# Mutating a nanobody against signal recognition particle 19 kDa protein

The target was the signal recognition particle 19 kDa protein from Mesangiospermae.

Target sequence: MNGEVPNIKKWVVFYPVYINSKKTVAEGRRISLAKACENPTCVEIADCCNHLKVPNAIEIDKAYPRDFMQRGRVRVQLKKEDGTLWNPAISSRKQLMLQVAELVPRHPGRTKKQEAPSTSSAAAGSSKPGKGGRKKR

Starting nanobody, numbered sequentially along the chain: EVQLVESGGGLVQPGGSLTLSCAASGFTLSDYNMAWYRQAPGKKRELVAFINIFGLASYMDSVKGRFTISRDNAKNSVYLQMNSLRAEDTAVYYCAAYYLSPDSRSWGQGTLVTVSS

Computed backbone of the complex, before any changes:
């Protein structure tokens, strides 16, 4: 990458709260509880977008408007400049949210080890592995 | 085997500059979003800078204008240029790659940056 800076202001905005099973609809969740995932981070969401082959950017310190304690959001480009989709299965923010919510629990850092980084402000690695050699789950 | 190795830390005076490097092996760095984190003594690890696979960079507010993340795909490396360093930038800095691959990437051991007079 050689320094090209896309105008991300037109990209869709993806706040982690939109898919968080620990938040209510009143608090900002926008998908059903059954389809949501637990405490997703903007870094995890961006990683899922990369897996889905859609351009994305993290805005590290942008807080969710109704809860300034929730920092970080992801901008995602669903359509190319010519109007065609980057991923044919994802034509709307709702479809993106559902796909990402399904992928987050399957992220390698979540499956059992829990060493993966978490939120943008509370990066993972808080616990070290290997005290006594059997502390993993 | 996947590895990330950070280097370039050291002792520097306030207002000084350092360039941190993170060399990746065992995977193609350009296929992954990359990040720099830091952890100061007694504090939680925090995301400092992020660069996506398209080269678009993001920064925490306190380092905007002073830090620049970049990557060099030919060297399979990511860098953090740190200018106008302040005492609050003192921390161990970590490079990270995020992916959904079954082969989890290990975090590097970190590189210590100390900013003091």
């Amino acid at each position: 990458m050689n320094g090209e800076v896309p105008n991300i202001k037109k990209w869709v905005v993806f706040y982690p709260v939109y898919i968080n099973s620990k938040k209510t609809v009143a608090e900002g969740r926008r998908i059903s509880l059954a389809k949501a995932c637990e405490n997703p981070t903007c870094v995890e969401i961006a990683d899922c977008c990369n897996h889905l082959k859609v351009p994305n950017a993290i805005e590290i310190d942008k807080a969710y408007p109704r809860d300034f304690m929730q920092r970080g959001r992801v901008r995602v480009q669903l359509k190319k400049e010519d109007g065609t989709l980057w991923n044919p299965a994802i034509s709307s923010r709702k479809q993106l949210m559902l796909q990402v919510a399904e992928l987050v629990p399957r992220h390698p850092g979540r499956t059992k080890k829990q060493e993966a980084p978490s939120t943008s402000s509370a990066a993972a690695g808080s616990s070290k592995p290997g005290k006594g050699g059997r502390k993993k789950r | 085997e996947v590895q990330l190795v950070e280097s370039g830390g050291g002792l520097v005076q306030p207002g000084g500059s350092l360039t941190l490097s993170c060399a990746a092996s065992g995977f193609t760095l350009s296929d992954y979003n990359m990040a720099w984190y830091r952890q100061a003594p007694g504090k939680k690890r925090e995301l400092v800078a992020f660069i996506n696979i398209f080269g678009l960079a993001s920064y925490m507010d306190s380092v905007k204008g002073r830090f620049t993340i970049s990557r060099d795909n030919a060297k399979n490396s990511v860098y953090l240029q740190m200018n106008s360093l302040r005492a609050e930038d003192t921390a161990v800095y970590y490079c990270a790659a995020y992916y959904l691959s079954p082969d989890s990437r290990s975090w590097g051991q970190g590189t210590l940056v100390t900013v003091s007079s």

None of these binders was made or assayed, and all structures and outcomes are computed predictions.

## 1. I53Y and S104R

The first mutant changed binder Ile53 in CDR2 and Ser104 in CDR3. Neither had assignable contacts, because the starting design, the initial reference, could not be placed reliably on the target. The variant was predicted to lose affinity and was dropped. It also lacked a dependable pose, so no contacts explained the loss.

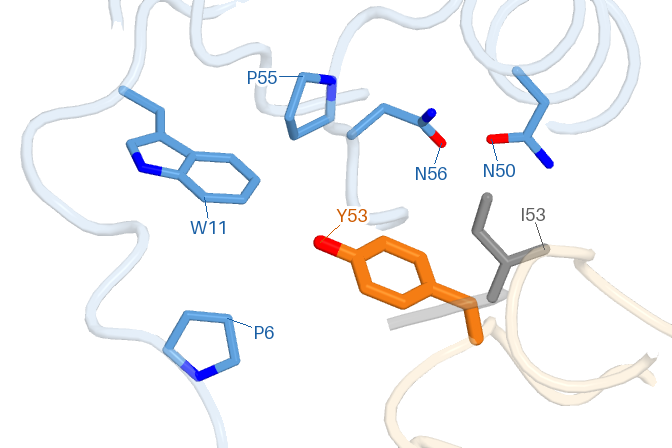
I53Y near target Asn50, Pro55 and Asn56, with the old side chain gray, the new one orange and target residues blue. Throughout, dashed lines are the polar contacts of just the one model drawn; the text follows the consensus of the predictions, so the two can differ.

## 2. F54Q and S104G

Binder Phe54 and Ser104 likewise had no defined partners. In the model, replacing them seemed to help binding, and this mutant became the reference. A pose emerged in which Gln54 grazed target Pro55 and Gly104 grazed target Pro108. Such faint contacts explained little, although glycine may have let CDR3 bend more favorably.

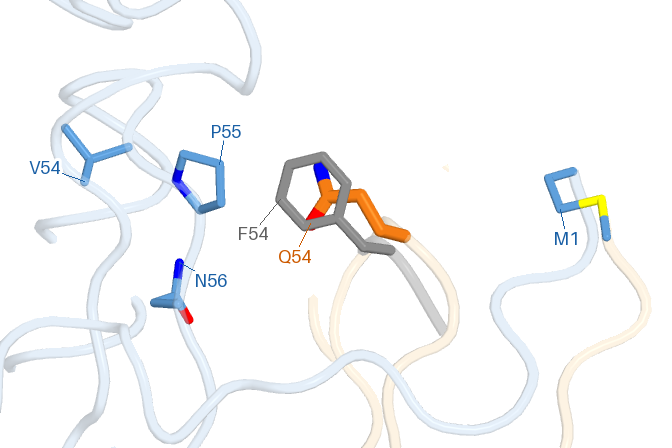
F54Q beside target Val54, Pro55 and Asn56.

## 3. S58D and L100Y

Binder Ser58 in CDR2 hydrogen-bonded to the backbone of target Ile58, while Leu100 in CDR3 lay against target His51 and Pro108. Calculations indicated that the mutations favored complex formation, and both were kept.

In a shifted pose, Asp58 lay along target Ile58, Glu59 and Ile60, hydrogen-bonding to the Ile60 backbone. Tyr100 retained leucine's partners and added target Leu103, Arg106 and His107. A carboxylate suits a backbone amide and a ring covers more surface, so either could have helped.

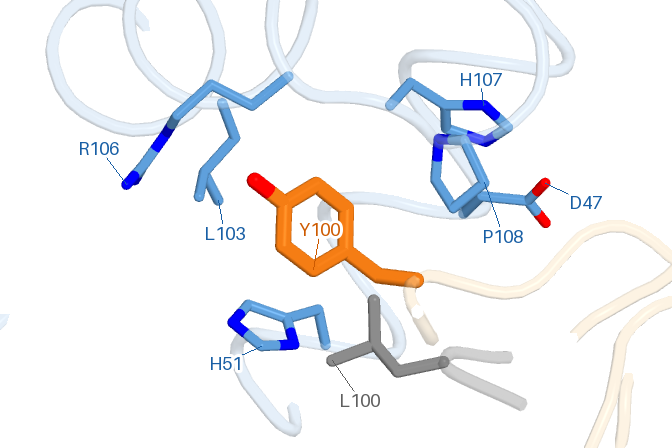
L100Y among target His51, Leu103, Arg106, His107 and Pro108.

## 4. Y98F and Y100L

In CDR3, Tyr98 rested on target Val43 and Asp47, and Tyr100 covered the patch around target His107. The variant was predicted to keep about the same affinity, and the reference stood. As the pose moved, Phe98 added target His107, while Leu100 only brushed His107 and Pro108. Perhaps the changes offset each other, or Tyr100 mattered less than its contacts suggested.

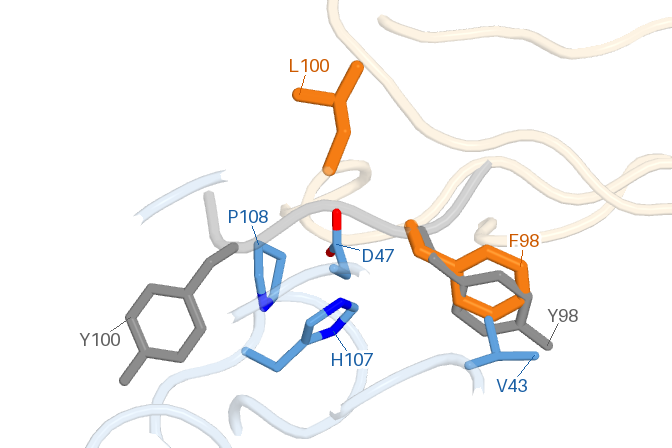
Y98F and Y100L near target Val43, Asp47, His107 and Pro108, with the old binder laid onto the new pose.

## 5. F50I and D58G

Phe50 in CDR2 pressed against target Val43 and Ile58, and binder Asp58 held the target's Ile60 backbone. These mutations seemed to hurt modelled binding and were discarded. The binder shifted, Ile50 missed target Val43, and Gly58 merely skimmed target Ile58 and Ile60. Reduced hydrophobic burial, the missing hydrogen bond or both were plausible causes.

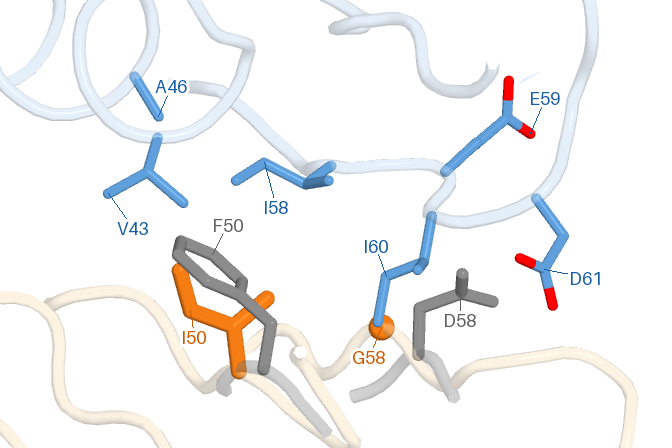
F50I and D58G facing target Val43, Ile58, Glu59 and Ile60.

## 6. F50L and Y98K

Binder Phe50 and Tyr98 both met target Val43, and also touched target Ile58 and Asp47, respectively. Calculations indicated that the pair strongly disfavored complex formation, so the reference stayed. No reliable pose remained. Lysine might have paired with target Asp47, but removing both rings probably left the hydrophobic patch poorly covered.

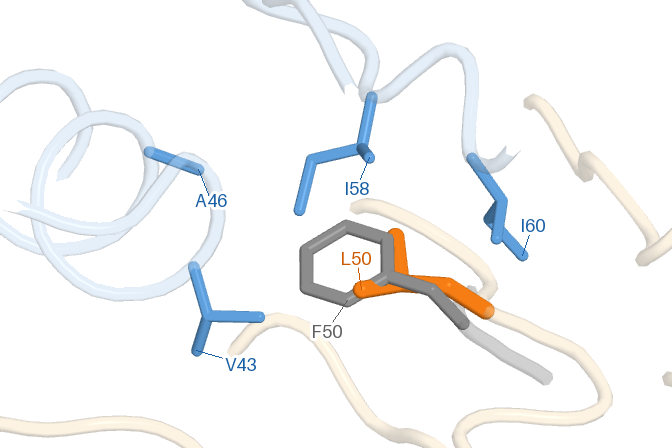
F50L near target Val43, Ala46, Ile58 and Ile60.

## 7. Y99R and D103N

In CDR3, Tyr99 hydrogen-bonded through its backbone to target Asp47, while Asp103 had no lasting partner. The variant gained greatly in predicted affinity and became the reference.

Arg99 only grazed target Asp47, and Asn103 made no steady contact. The pose changed, bringing framework Tyr94 onto target Pro117 and taking binder Tyr98 off target Asp47. Local contacts did not explain so large a gain. Both mutations made the loop more positive, which may have suited the acidic surface nearby.

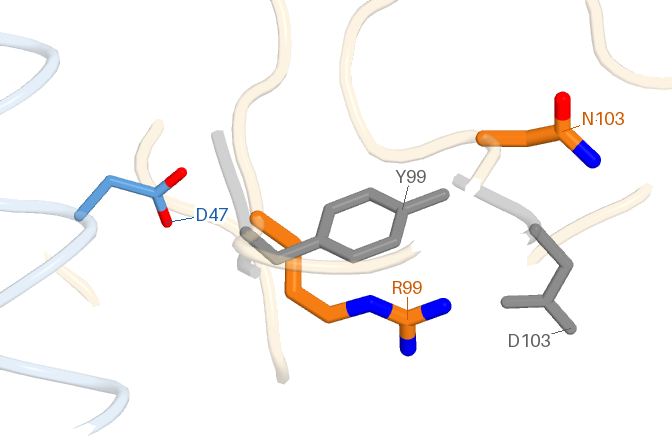
Y99R and D103N with target Asp47.

## 8. N33Q and I53R

Asn33 in CDR1 hydrogen-bonded to target Asn50, against which binder Ile53 also rested. The mutations appeared to hurt predicted binding and were not kept. In an altered pose, Gln33 bonded to target Asp47 and Asn50, and Arg53 still met Asn50. The contacts showed no obvious defect, though ordering longer, more flexible side chains may have been costly.

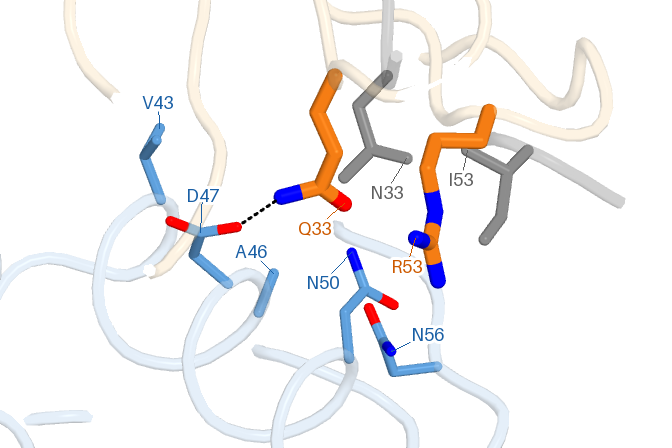
N33Q and I53R near target Asp47, Asn50 and Asn56.

## 9. D58K and R105H

Binder Asp58 lay against target Glu59 and Ile60, bonding to the latter's backbone. Arg105 in CDR3 brushed target Glu44 and Gln114. By calculation, the mutations strongly disfavored the complex, and the reference was retained.

Lys58 formed a salt bridge with target Glu59 but lost the backbone bond. The repositioned binder gained contacts with target Pro55 and Trp11, yet its Phe50 left target Val43, and its Tyr94 and Trp107 left target Pro117. The new charge pair apparently could not repay those losses.

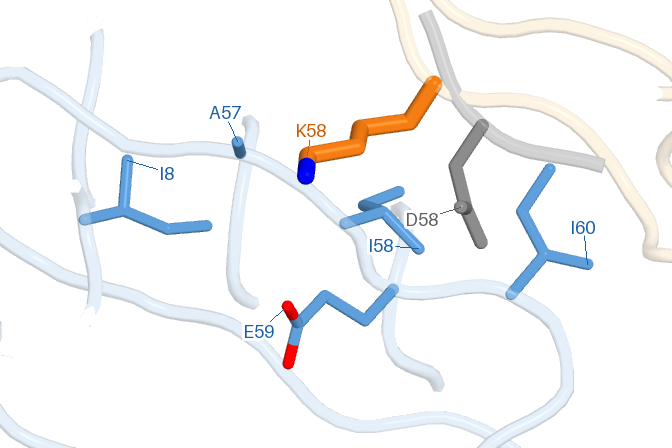
D58K beside target Ile58, Glu59 and Ile60.

## 10. R99L and R105G

Both CDR3 arginines touched the target only lightly, Arg99 at Asp47 and Arg105 at Glu44 and Gln114. The variant was predicted to lose much affinity and was set aside.

Leu99 made a backbone hydrogen bond to target Asp47, and Gly105 skimmed target Pro108. The pose moved, trading contacts at target Asn50, Pro6 and Pro117 for others at Asn56, Val43 and Ile8. Removing positive charge near the target's acidic residues may have contributed.

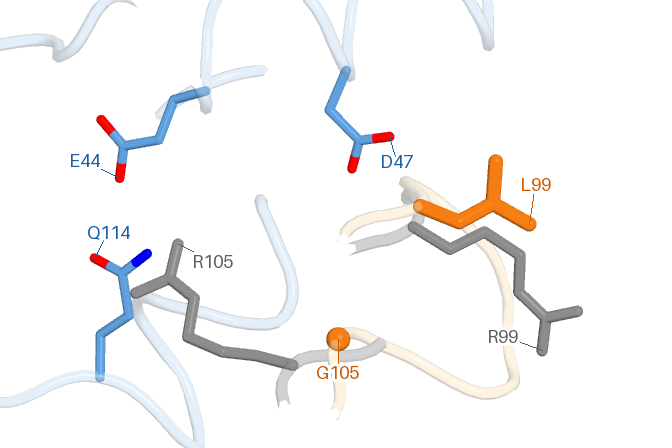
R99L and R105G with target Glu44, Asp47 and Gln114.

## 11. F50M and Y98G

Binder Phe50 and Tyr98 shared target Val43, with Phe50 also reaching target Ile58. Replacing them seemed to hurt computed binding, leaving the reference unchanged.

Met50 kept only target Ile58, and Gly98 grazed target Asp47 and Asn50. The binder shifted, its Asn33 switching from target Asn50 to Asn56 and its Ile53 leaving Asn50. Uncovering target Val43 was again a likely cost.

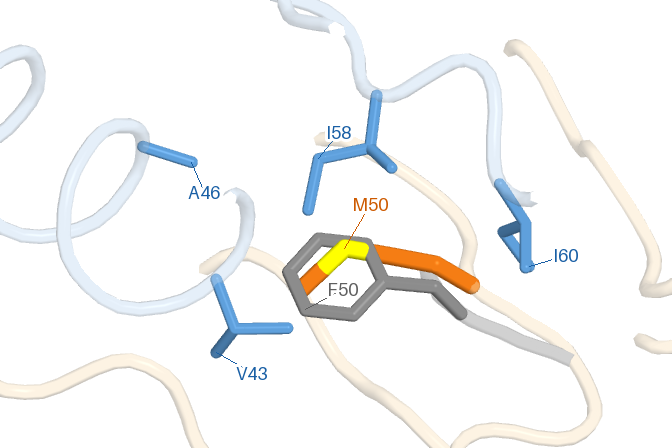
F50M facing target Val43, Ala46, Ile58 and Ile60.

## 12. Y98F and R105V

Binder Tyr98 sat on target Val43, while Arg105 scarcely reached target Glu44 and Gln114. Calculations indicated that the mutations favored complex formation, and both were carried forward.

Phe98 stayed on target Val43, suggesting that the hydroxyl was dispensable. Val105 nestled against target Pro108, Gly109 and Gln114, and both its backbone and binder Asn103 hydrogen-bonded to Gln114. A compact side chain may have let CDR3 settle closer, although neither mutation was tried alone.

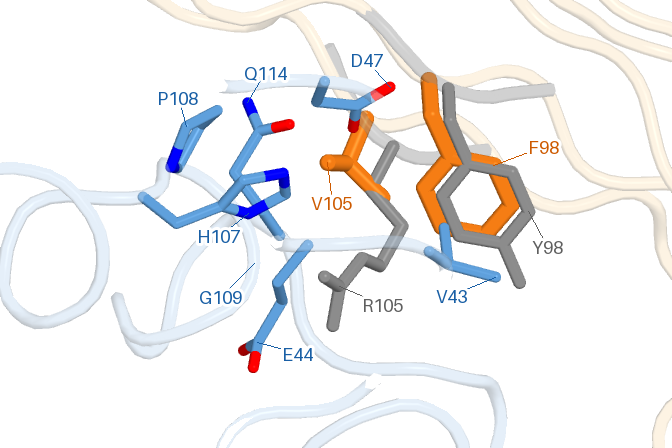
Y98F and R105V with target Val43, Pro108, Gly109 and Gln114.

## 13. N52M and S101R

Asn52 in CDR2 hydrogen-bonded to the backbone of target Asn56, and Ser101 in CDR3 brushed target Pro108. The variant's predicted affinity fell sharply, and it was dropped. It could not be placed with confidence. Methionine cannot reproduce an amide's hydrogen bonding, and arginine may have crowded the interface.

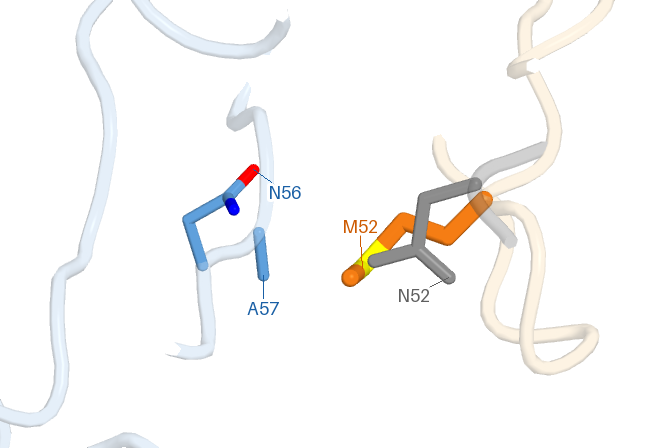
N52M near target Asn56 and Ala57, with the mutant laid onto the reference pose.

## 14. N33M and S101R

Binder Asn33 now hydrogen-bonded to target Asp47 and Asn50, while Ser101 lay just within reach of target Pro108. This pair seemed to hurt modelled binding severely, and the reference stood. Again there was no trustworthy pose. The shared S101R was a natural suspect, but this mutant and the previous one each also removed a hydrogen-bonding asparagine, so the cause stayed unresolved.

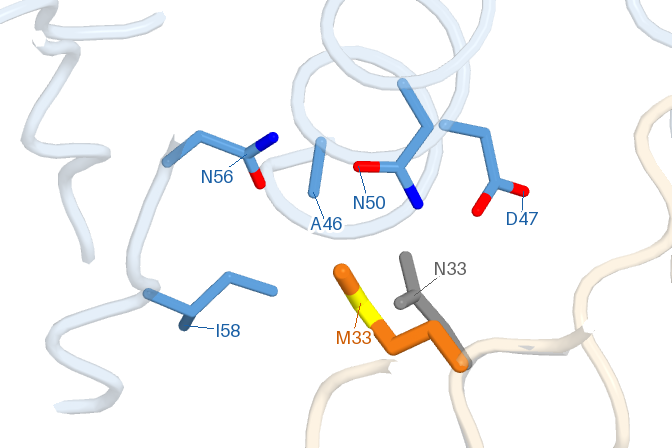
N33M near target Asp47, Asn50 and Asn56, with the mutant laid onto the reference pose.

## 15. G55Y and Y59V

In CDR2, Gly55 had no steady partner and Tyr59 grazed target Ile60. Calculations indicated that the mutations were roughly neutral toward complex formation, and they were not adopted. The new residues were similarly peripheral, which probably explained the tolerance. Binder Leu56 gained target Trp11 and Ala57, while binder Asp58 lost target Glu59.

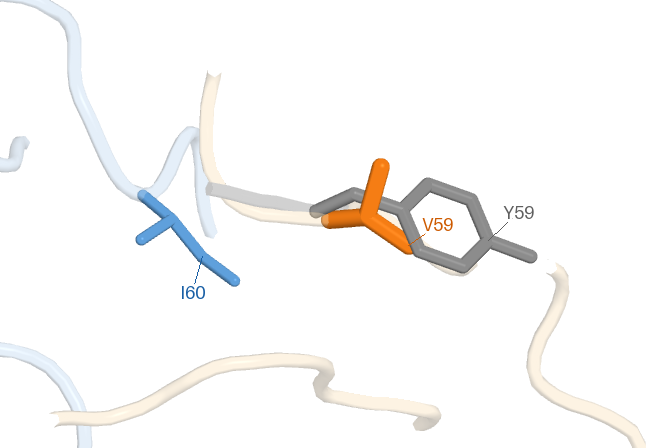
Y59V beside target Ile60.

## What the predictions favor

The best design was mutant 12, which carried F54Q, S58D, Y98F, Y99R, L100Y, D103N, S104G and R105V. It had a confidently modelled interface and was predicted to bind far better than the start.

Final sequence: EVQLVESGGGLVQPGGSLTLSCAASGFTLSDYNMAWYRQAPGKKRELVAFINIQGLADYMDSVKGRFTISRDNAKNSVYLQMNSLRAEDTAVYYCAAFRYSPNGVSWGQGTLVTVSS

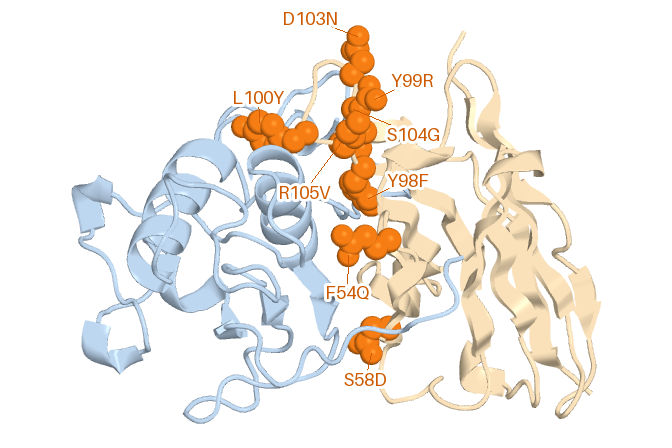
The whole final complex, with the target pale blue, the binder pale orange and side chains that differ from the start as orange spheres.

Because mutations came in pairs, preferences at single positions are inferences. The predictions favor aromatic rings at binder positions 50 and 98 over target Val43, and aspartate at 58 to engage the target's Ile60 backbone. They favor keeping binder Asn33 for target Asp47 and Asn50, Asn52 for the target's Asn56 backbone, and Ile53 against target Asn50.

In CDR3, they favor arginine at 99 together with neutral asparagine at 103, and a compact hydrophobic residue at 105 beside target Pro108 and Gln114. Binder Tyr100 covered a broad patch, although leucine was tolerated alongside Y98F. Framework Tyr94 and Trp107 extended the interface to target Pro117.

The predictions argue against nonaromatic residues at binder positions 50 and 98, glycine or lysine at 58, longer replacements for Asn33 and Asn52, and probably arginine at 101.